Biochemist: The target is a PadR family transcriptional regulator from Streptomyces sp. NBC_01455: MTNIRLTKPTIAVLEALLAATAEAPAWGLSICRDADLGPGTVYPILDRLAERGWVTSREETGPHPGRPPRRFYELTGAGRQQVKSALQVRRTRRFGMGLAGGAS

The starting antibody Fv, numbered sequentially along each chain, is: VH: EVQLLESGGGLVQPGGSLRLSCAASGITISSNSSMYWVRQAPGKGLEWIGSITSGSGGSTYYADSAKGRFTISRDNSKNTLYLQMNSLRAEDTAVYYCARDKPLSSRAFGLWGQGTLVTVSS VL: DIQMTQSPSSLSASVGDRVTITCQASESVEFLLVAWYQQKPGKAPKLLIYRTSKLQSGVPSRFSGSGSGTDFTLTISSLQPEDFATYYCQQGNEGPEYTITFGGGTKVEIK

The predicted pose of the binder on its target:
């Protein structure tokens, strides 16, 4: 299993995944836009999240739109729990450091 | 060993019909990734024809050149993809490949069959 | 939709040469990514590079890809005898108006 550092880009990707809805599902380029990151950063993060089992994907379905299907990305149930726990730990460290923000 | 093998190509007259098959081994054709049909006219480049999503049912999508004439289907119990081609025209003459996309690749095709030739000629 | 214009259409090179093939998208599309394929006569295409610069497993490191915006390149740093083939670029942008399109190909021949 690949260790996941909660760097600022990784947090941005995770937040984009948390924010996705049925009407605005997360797909490769939408994550890039929402995270304000290029695909050279986003896709390696998705690779690592998928290796850890925090992210899964499904293919777009529906009427025939005249284009190939997109691949949508979702946090797994375990991934959502792990993300919430990891962000809470990060929040506690920031308070424990007396308002000094850690870079990560 | 993972393999895709197309069959069913041949000579057909304009207006005719032909059904291509793509048998998969070493993978479950309905699992994880979409399957695609891509063709290559003799001496020409590659053209996407259509696709079918994973899962028991699968949703199909077609290029404009194929809409209304071609139908993609899949028989999961036989691990086989099909392309039904109707109302064939001379410009449909090509080698037809089945292919499978690679996850996290932005629609890159990591696995291809060897192709089957369709010739549409009077 | 996005047309991919590949150049040159053919080139002659010697073993050991550095070869560069280019592919140009017909419009500037945010976050466009390109795949590169090698095809030998009578064979199916083989994936070399995906996501513009990621090397496919099992592909020799002499192959590399780069680019952004509209301009993309495939580089073979030291051409080998088994590299004489035709090369294709391909885009698969998932935007709502785009399909999958391939470049016209570049034939690399022995000099």
């Amino acid at each position: 299993m690949t260790n996941i550092r909660l760097t600022k880009p990784t947090i941005a990707v995770l937040e984009a995944l948390l924010a996705a809805t049925a009407e605005a599902p997360a797909w490769g380029l939408s994550i890039c836009r929402d995270a304000d990151l290029g695909p050279g950063t986003v896709y390696p993060i998705l690779d690592r999240l998928a290796e850890r089992g925090w992210v899964t994907s499904r293919e777009e379905t529906g009427p025939h739109p005249g284009r190939p299907p997109r691949r949508f990305y979702e946090l797994t149930g375990a991934g959502r729990q792990q993300v919430k726990s990891a962000l809470q730990v990060r929040r506690t460290r920031r308070f424990g450091m007396g308002l000094a923000g850690g870079a990560s | 060993e993972v393999q895709l093998l197309e069959s069913g190509g041949g000579l057909v007259q304009p207006g005719g019909s032909l059904r291509l098959s793509c048998a998969a081994s070493g993978i479950t054709i309905s699992s994880n990734s979409s399957m695609y049909w891509v063709r290559q006219a003799p001496g020409k480049g590659l053209e996407w024809i259509g696709s079918i999503t994973s899962g028991s049912g699968g949703s199909t999508y077609y290029a404009d050149s194929a809409k209304g004439r071609f139908t993609i289907s899949r028989d999961n119990s036989k691990n086989t993809l099909y392309l039904q081609m109707n109302s064939l025209r001379a410009e449909d003459t090509a080698v037809y490949y089945c292919a499978r996309d690679k996850p996290l690749s932005s629609r890159a095709f990591g696995l291809w069959g060897q192709g089957t030739l369709v010739t549409v000629s009077s | 939709d996005i047309q991919m214009t590949q150049s040159p259409s053919s080139l002659s090179a010697s073993v050991g040469d550095r070869v560069t093939i280019t592919c140009q998208a017909s419009e500037s599309v945010e976050f466009l990514l390109v795949a590169w394929y090698q095809q030998k006569p009578g064979k199916a295409p083989k994936l070399l590079i995906y996501r513009t610069s990621k090397l496919q497993s099992g592909v020799p490191s002499r192959f590399s890809g780069s680019g952004s915006g509209t301009d993309f390149t495939l580089t073979i740093s030291s051409l080998q005898p088994e590299d004489f083939a035709t090369y294709y670029c391909q885009q698969g942008n998932e935007g709502p108006e785009y399909t999958i399109t391939f470049g016209g190909g570049t034939k690399v021949e022995i000099k």

Structural biologist: All the structures and outcomes we discuss are computed predictions, unverified by measurement.

Biochemist: What happens with heavy-chain Ser34Arg and light-chain Asn93Ala?

Structural biologist: The pair is predicted to be strongly deleterious. Ser34 hydrogen-bonds to target Glu59 through backbone and side chain, while Asn93 only grazes target Leu29. Arginine may be too bulky despite its complementary charge, but the variant cannot be placed reliably.

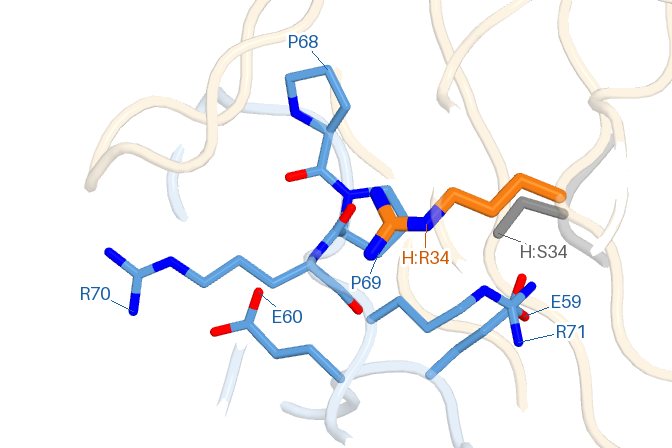
Heavy-chain Ser34Arg is overlaid on the earlier pose near target Glu59 and Arg71, with the old side chain gray, the new orange and target residues blue. The close-ups each come from a single predicted structure, whose polar contacts are dashed; only those that persist from model to model count as bonds in the text.

Biochemist: And light-chain Glu94Gln with Thr99Asn?

Structural biologist: This too is predicted to be strongly deleterious, so the starting design stays. Glu94 contacts target Trp27, Arg70 and Arg71, and Thr99 rests against target Arg67. Losing a negative charge among arginines could hurt, though the variant's position is uncertain.

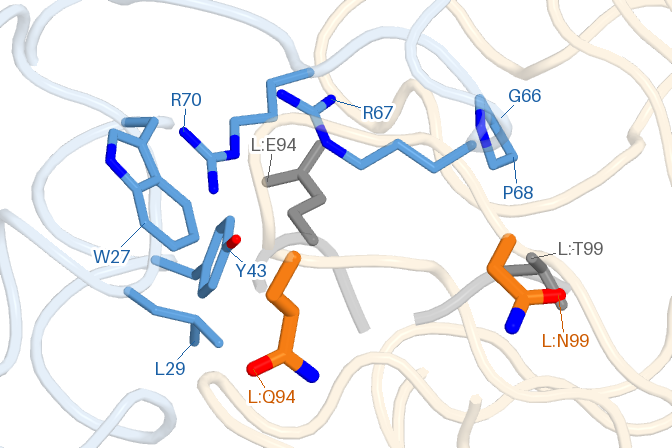
Light-chain Glu94Gln and Thr99Asn are overlaid on the earlier pose near target Trp27, Arg67 and Arg70.

Biochemist: What about heavy-chain Ser59Tyr and Ser106Pro?

Structural biologist: They are predicted to be beneficial, giving the best design so far. Position 59 trades a hydrogen bond to the target's Gly62 backbone for packing against Gly62 and Pro63. Ser106 only brushes target Tyr43, whereas proline lies against target Arg71, which also gains hydrogen bonds from heavy-chain Asn32 and Pro103. Broader packing and a stiffer loop may outweigh the contacts lost elsewhere.

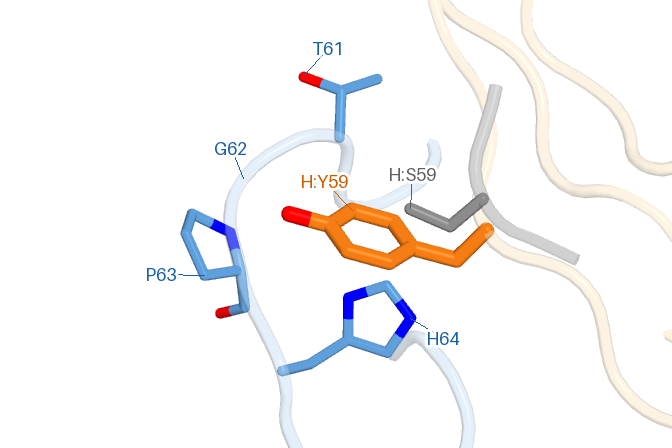
Heavy-chain Ser59Tyr appears beside target Gly62 and Pro63, with the old binder overlaid on the new pose.

Biochemist: How does adding heavy-chain Arg107Tyr and light-chain Glu97Lys go?

Structural biologist: The predicted effect is deleterious. Either residue at 107 merely skims target Pro68 and Pro69, and neither at 97 makes steady contact. Neighbouring contacts even increase, so the interface does not explain this result.

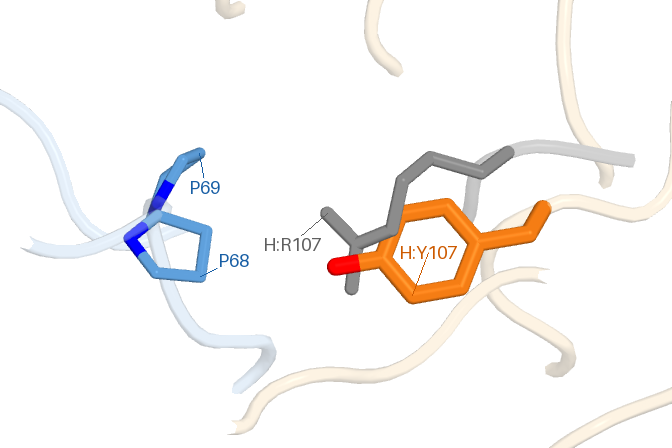
Heavy-chain Arg107Tyr is shown near target Pro68 and Pro69.

Biochemist: And heavy-chain Asn32Arg with light-chain Phe31Tyr?

Structural biologist: That variant is predicted to be deleterious. Arg32 keeps the backbone hydrogen bond to target Arg71 but loses asparagine's side-chain bonds to target Glu59 and Arg71. Tyr31 still covers target Leu29, Cys32 and Pro39 but leaves Tyr43. Either replacement could be responsible.

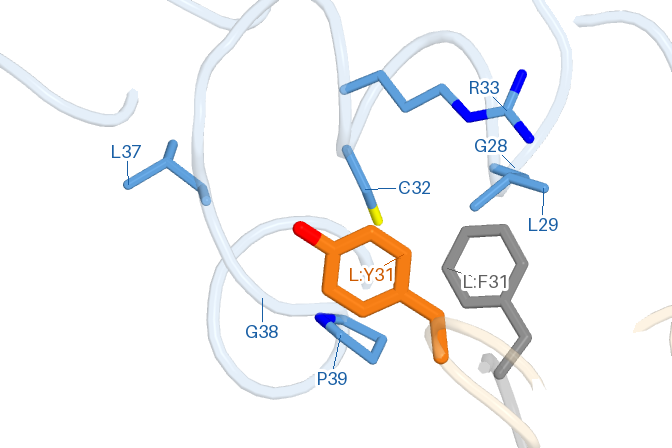
Light-chain Phe31Tyr is shown with target Leu29, Cys32 and Pro39.

Biochemist: What do heavy-chain Leu104Met and light-chain Glu97Lys do?

Structural biologist: Predicted to be beneficial, both join the best design so far. In the third heavy-chain binding loop, Leu104 hardly reaches the target, while methionine settles against target Leu46 and Tyr73. Its flexible, nonpolar chain plausibly suits that patch. Lys97 now grazes target Gly66 and Pro68 and may also contribute.

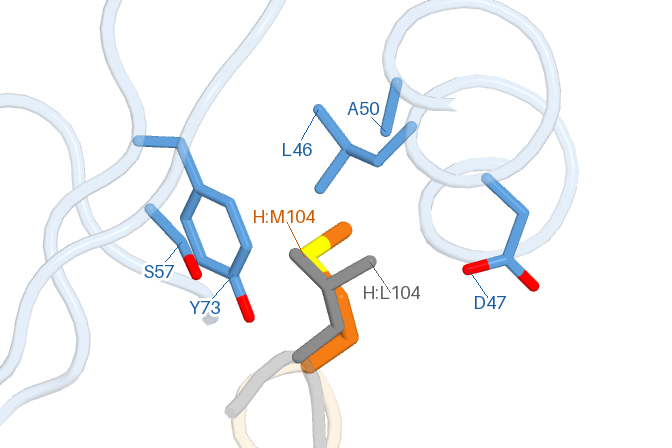
Heavy-chain Leu104Met is shown with target Leu46, Ala50 and Tyr73.

Biochemist: How about heavy-chain Gly55Arg and light-chain Glu94Gly?

Structural biologist: Together they are predicted to be strongly deleterious. Arg55 makes fuller contact with target Thr61, but Gly94 gives up target Trp27, and heavy-chain Arg107 loses its hydrogen bond to target Pro69. Removing one glycine and introducing another might disturb both loops.

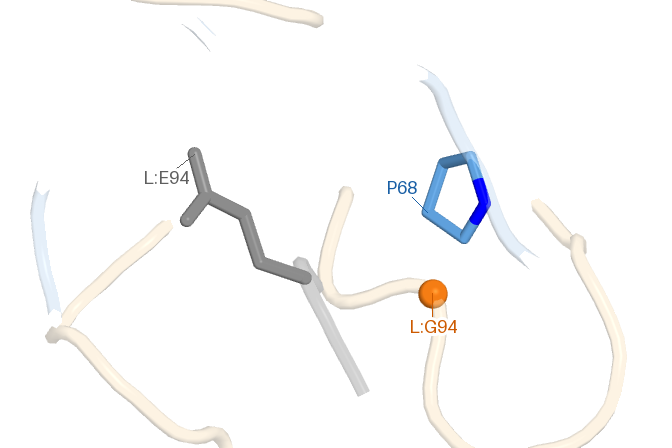
Light-chain Glu94Gly appears near target Pro68, with the old binder overlaid on the new pose.

Biochemist: And light-chain Phe31Tyr with Glu94Val?

Structural biologist: These are predicted to be deleterious. Position 31 loses target Cys32, position 94 loses target Trp27, and the salt bridge from light-chain Glu30 to target Arg33 disappears. Tyrosine's hydroxyl may suit its nonpolar surroundings poorly, or valine may be too short.

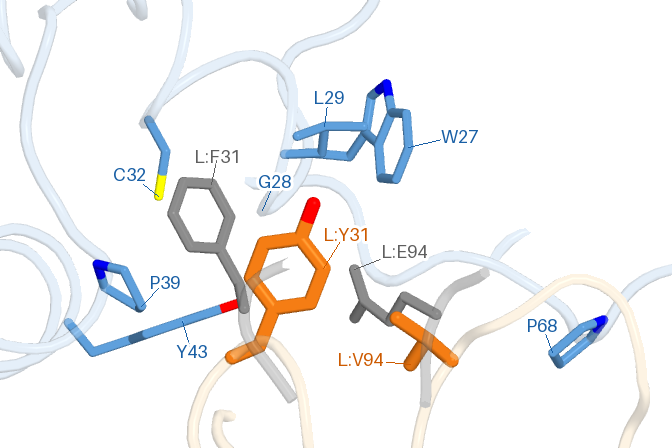
Light-chain Phe31Tyr and Glu94Val are shown with target Trp27, Leu29, Cys32 and Pro39.

Biochemist: What comes of heavy-chain Thr53Met and Ser54Thr?

Structural biologist: A strongly deleterious effect is predicted. Thr53 sits against target Pro69, and Ser54 hydrogen-bonds to target Glu59. The variant has no dependable binding arrangement, perhaps because larger side chains crowd this spot.

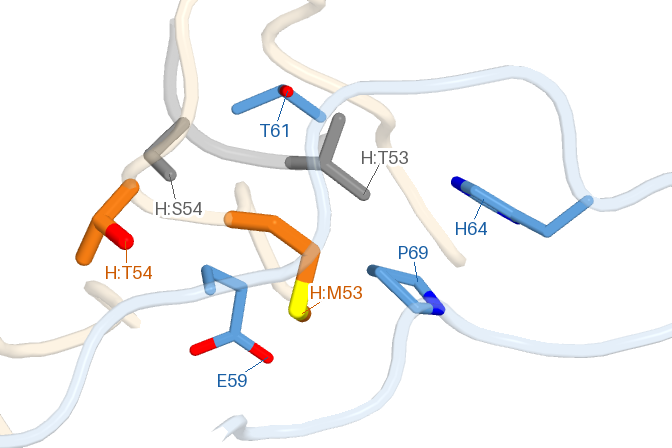
Heavy-chain Thr53Met and Ser54Thr are shown near target Glu59 and Pro69.

Biochemist: And heavy-chain Asn32Leu with Tyr59His?

Structural biologist: That combination is predicted to be strongly deleterious. Leucine's nonpolar side chain cannot reproduce asparagine's hydrogen bonds to target Glu59 and Arg71. Tyr59 spans target Gly62, Pro63 and His64, whereas the smaller histidine scarcely reaches Gly62. A new salt bridge from heavy-chain Asp101 to target Arg71 apparently cannot compensate.

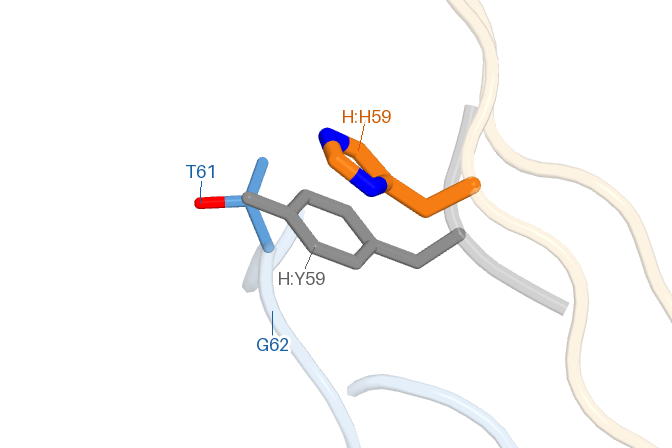
Heavy-chain Tyr59His appears near target Thr61 and Gly62, with the old binder overlaid on the new pose.

Biochemist: What about heavy-chain Ser33Asn and Ser34Thr?

Structural biologist: They are predicted to be deleterious. Thr34 preserves the hydrogen bonds to target Glu59, but Asn33 loses serine's bond to target Arg71. That suggests position 33, without excluding a cost from threonine's extra methyl.

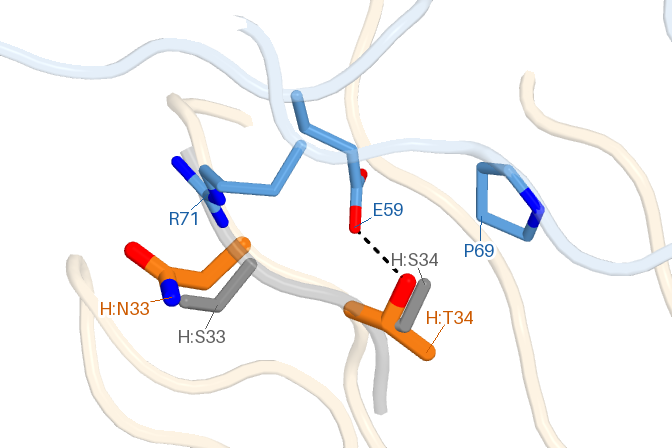
Heavy-chain Ser33Asn and Ser34Thr are shown with target Glu59 and Arg71.

Biochemist: And heavy-chain Ser34Arg with light-chain Glu94Asp?

Structural biologist: This variant is predicted to be strongly deleterious. Ser34 bonds to target Glu59 and Glu94 leans on target Trp27, but their replacements cannot be positioned with confidence. Both Arg34 variants share that problem, hinting at crowding, though neither isolates it.

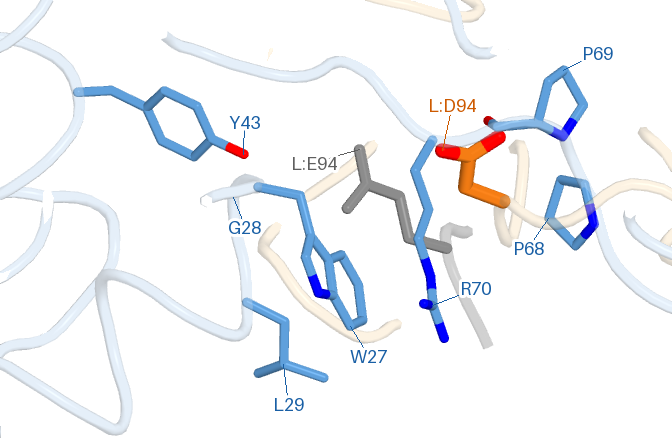
Light-chain Glu94Asp is overlaid on the earlier pose near target Trp27, Tyr43 and Arg70.

Biochemist: How do heavy-chain Asn32Leu and light-chain Gly95Asn fare?

Structural biologist: Their predicted effect is deleterious. Leu32 retains only the backbone bond to target Arg71, and Asn95 loses glycine's faint contact with target Arg67 and Pro68. The binder also shifts, and light-chain Tyr98 leaves target Pro68 and Pro69, so the cost may be distributed.

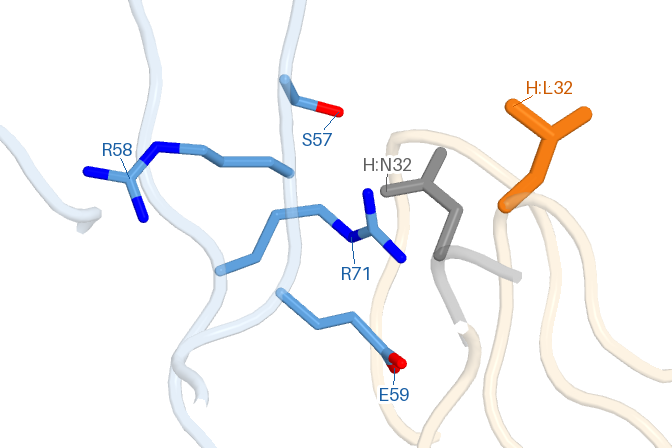
Heavy-chain Asn32Leu is shown with target Ser57, Glu59 and Arg71.

Biochemist: And heavy-chain Ala108Val with light-chain Lys54Ser?

Structural biologist: The pair is predicted to be beneficial and enters the best design so far. Neither residue at 108 steadily touches the target, and Ser54 drops lysine's marginal contact with target Asp47. The contacts leave this gain unexplained.

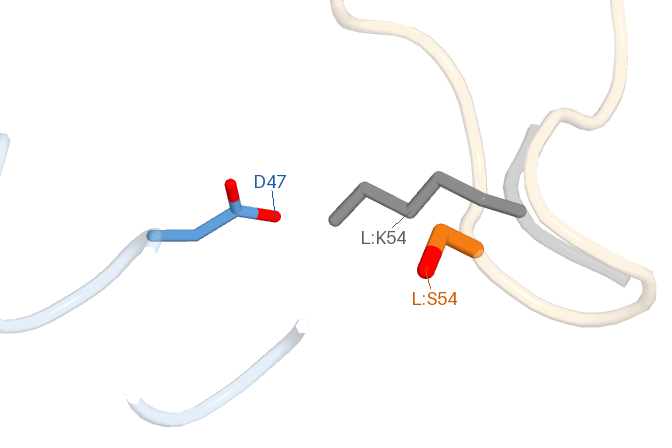
Light-chain Lys54Ser is shown near target Asp47.

Biochemist: What about heavy-chain Tyr59Leu and light-chain Gly95Thr?

Structural biologist: These are predicted to be deleterious. Leu59 keeps target His64 but loses Gly62, while Thr95 lacks glycine's glancing contact with target Pro68. A broad ring may cover this target loop better.

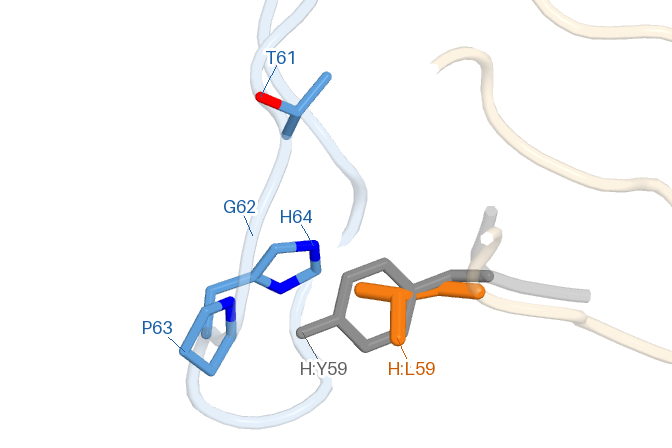
Heavy-chain Tyr59Leu is shown with target Gly62 and His64.

Biochemist: And heavy-chain Met104Ile with light-chain Gly95Lys?

Structural biologist: That is predicted to be strongly deleterious. Ile104 holds target Tyr73 but loses Leu46 and Ala50, probably lacking methionine's reach. Lys95, like glycine, only brushes target Pro68, although it could strain its loop.

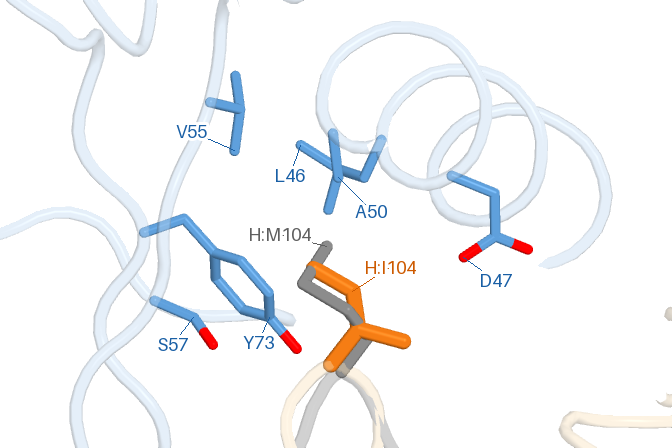
Heavy-chain Met104Ile is shown with target Leu46, Ala50 and Tyr73.

Biochemist: Which design is best overall?

Structural biologist: It carries heavy-chain Ser59Tyr, Leu104Met, Ser106Pro and Ala108Val with light-chain Lys54Ser and Glu97Lys, together predicted to be strongly beneficial relative to the start: VH: EVQLLESGGGLVQPGGSLRLSCAASGITISSNSSMYWVRQAPGKGLEWIGSITSGSGGYTYYADSAKGRFTISRDNSKNTLYLQMNSLRAEDTAVYYCARDKPMSPRVFGLWGQGTLVTVSS VL: DIQMTQSPSSLSASVGDRVTITCQASESVEFLLVAWYQQKPGKAPKLLIYRTSSLQSGVPSRFSGSGSGTDFTLTISSLQPEDFATYYCQQGNEGPKYTITFGGGTKVEIK

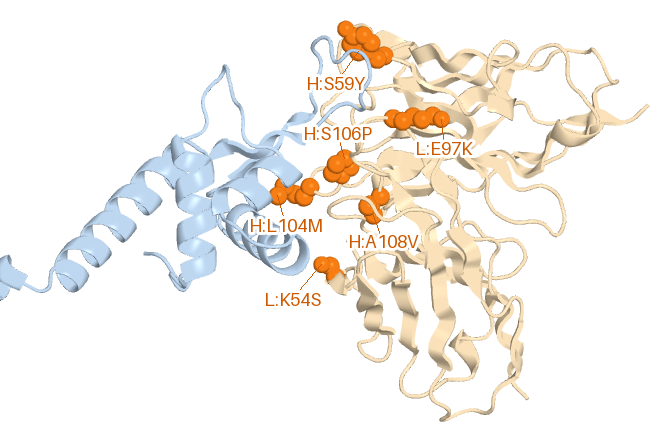
The final complex shows the target in pale blue, the binder in pale orange and side chains differing from the start as orange spheres.

Biochemist: So what does this target want from a binder?

Structural biologist: The predictions favor small polar residues around target Glu59 and Arg71, namely heavy-chain Asn32, Ser33, Ser34 and Ser54. They also favor a broad ring at heavy-chain 59 over target Gly62 and His64, a long nonpolar chain at heavy-chain 104 reaching target Leu46, Ala50 and Tyr73, and proline at heavy-chain 106 against target Arg71.

On the light chain, they favor hydrophobic Phe31 and Leu33 around target Pro39, Tyr98 against target Pro68 and Pro69, and Glu94, which in the final design hydrogen-bonds to target Tyr43. Light-chain Glu30 and Arg51 supply opposite charges to target Arg33 and Asp47, respectively.

They disfavor enlarging heavy-chain 33, 34, 53 or 54, and replacing heavy-chain Asn32 or light-chain Phe31, Glu94 or Gly95. Because every variant pairs two replacements, each single-position preference remains an inference.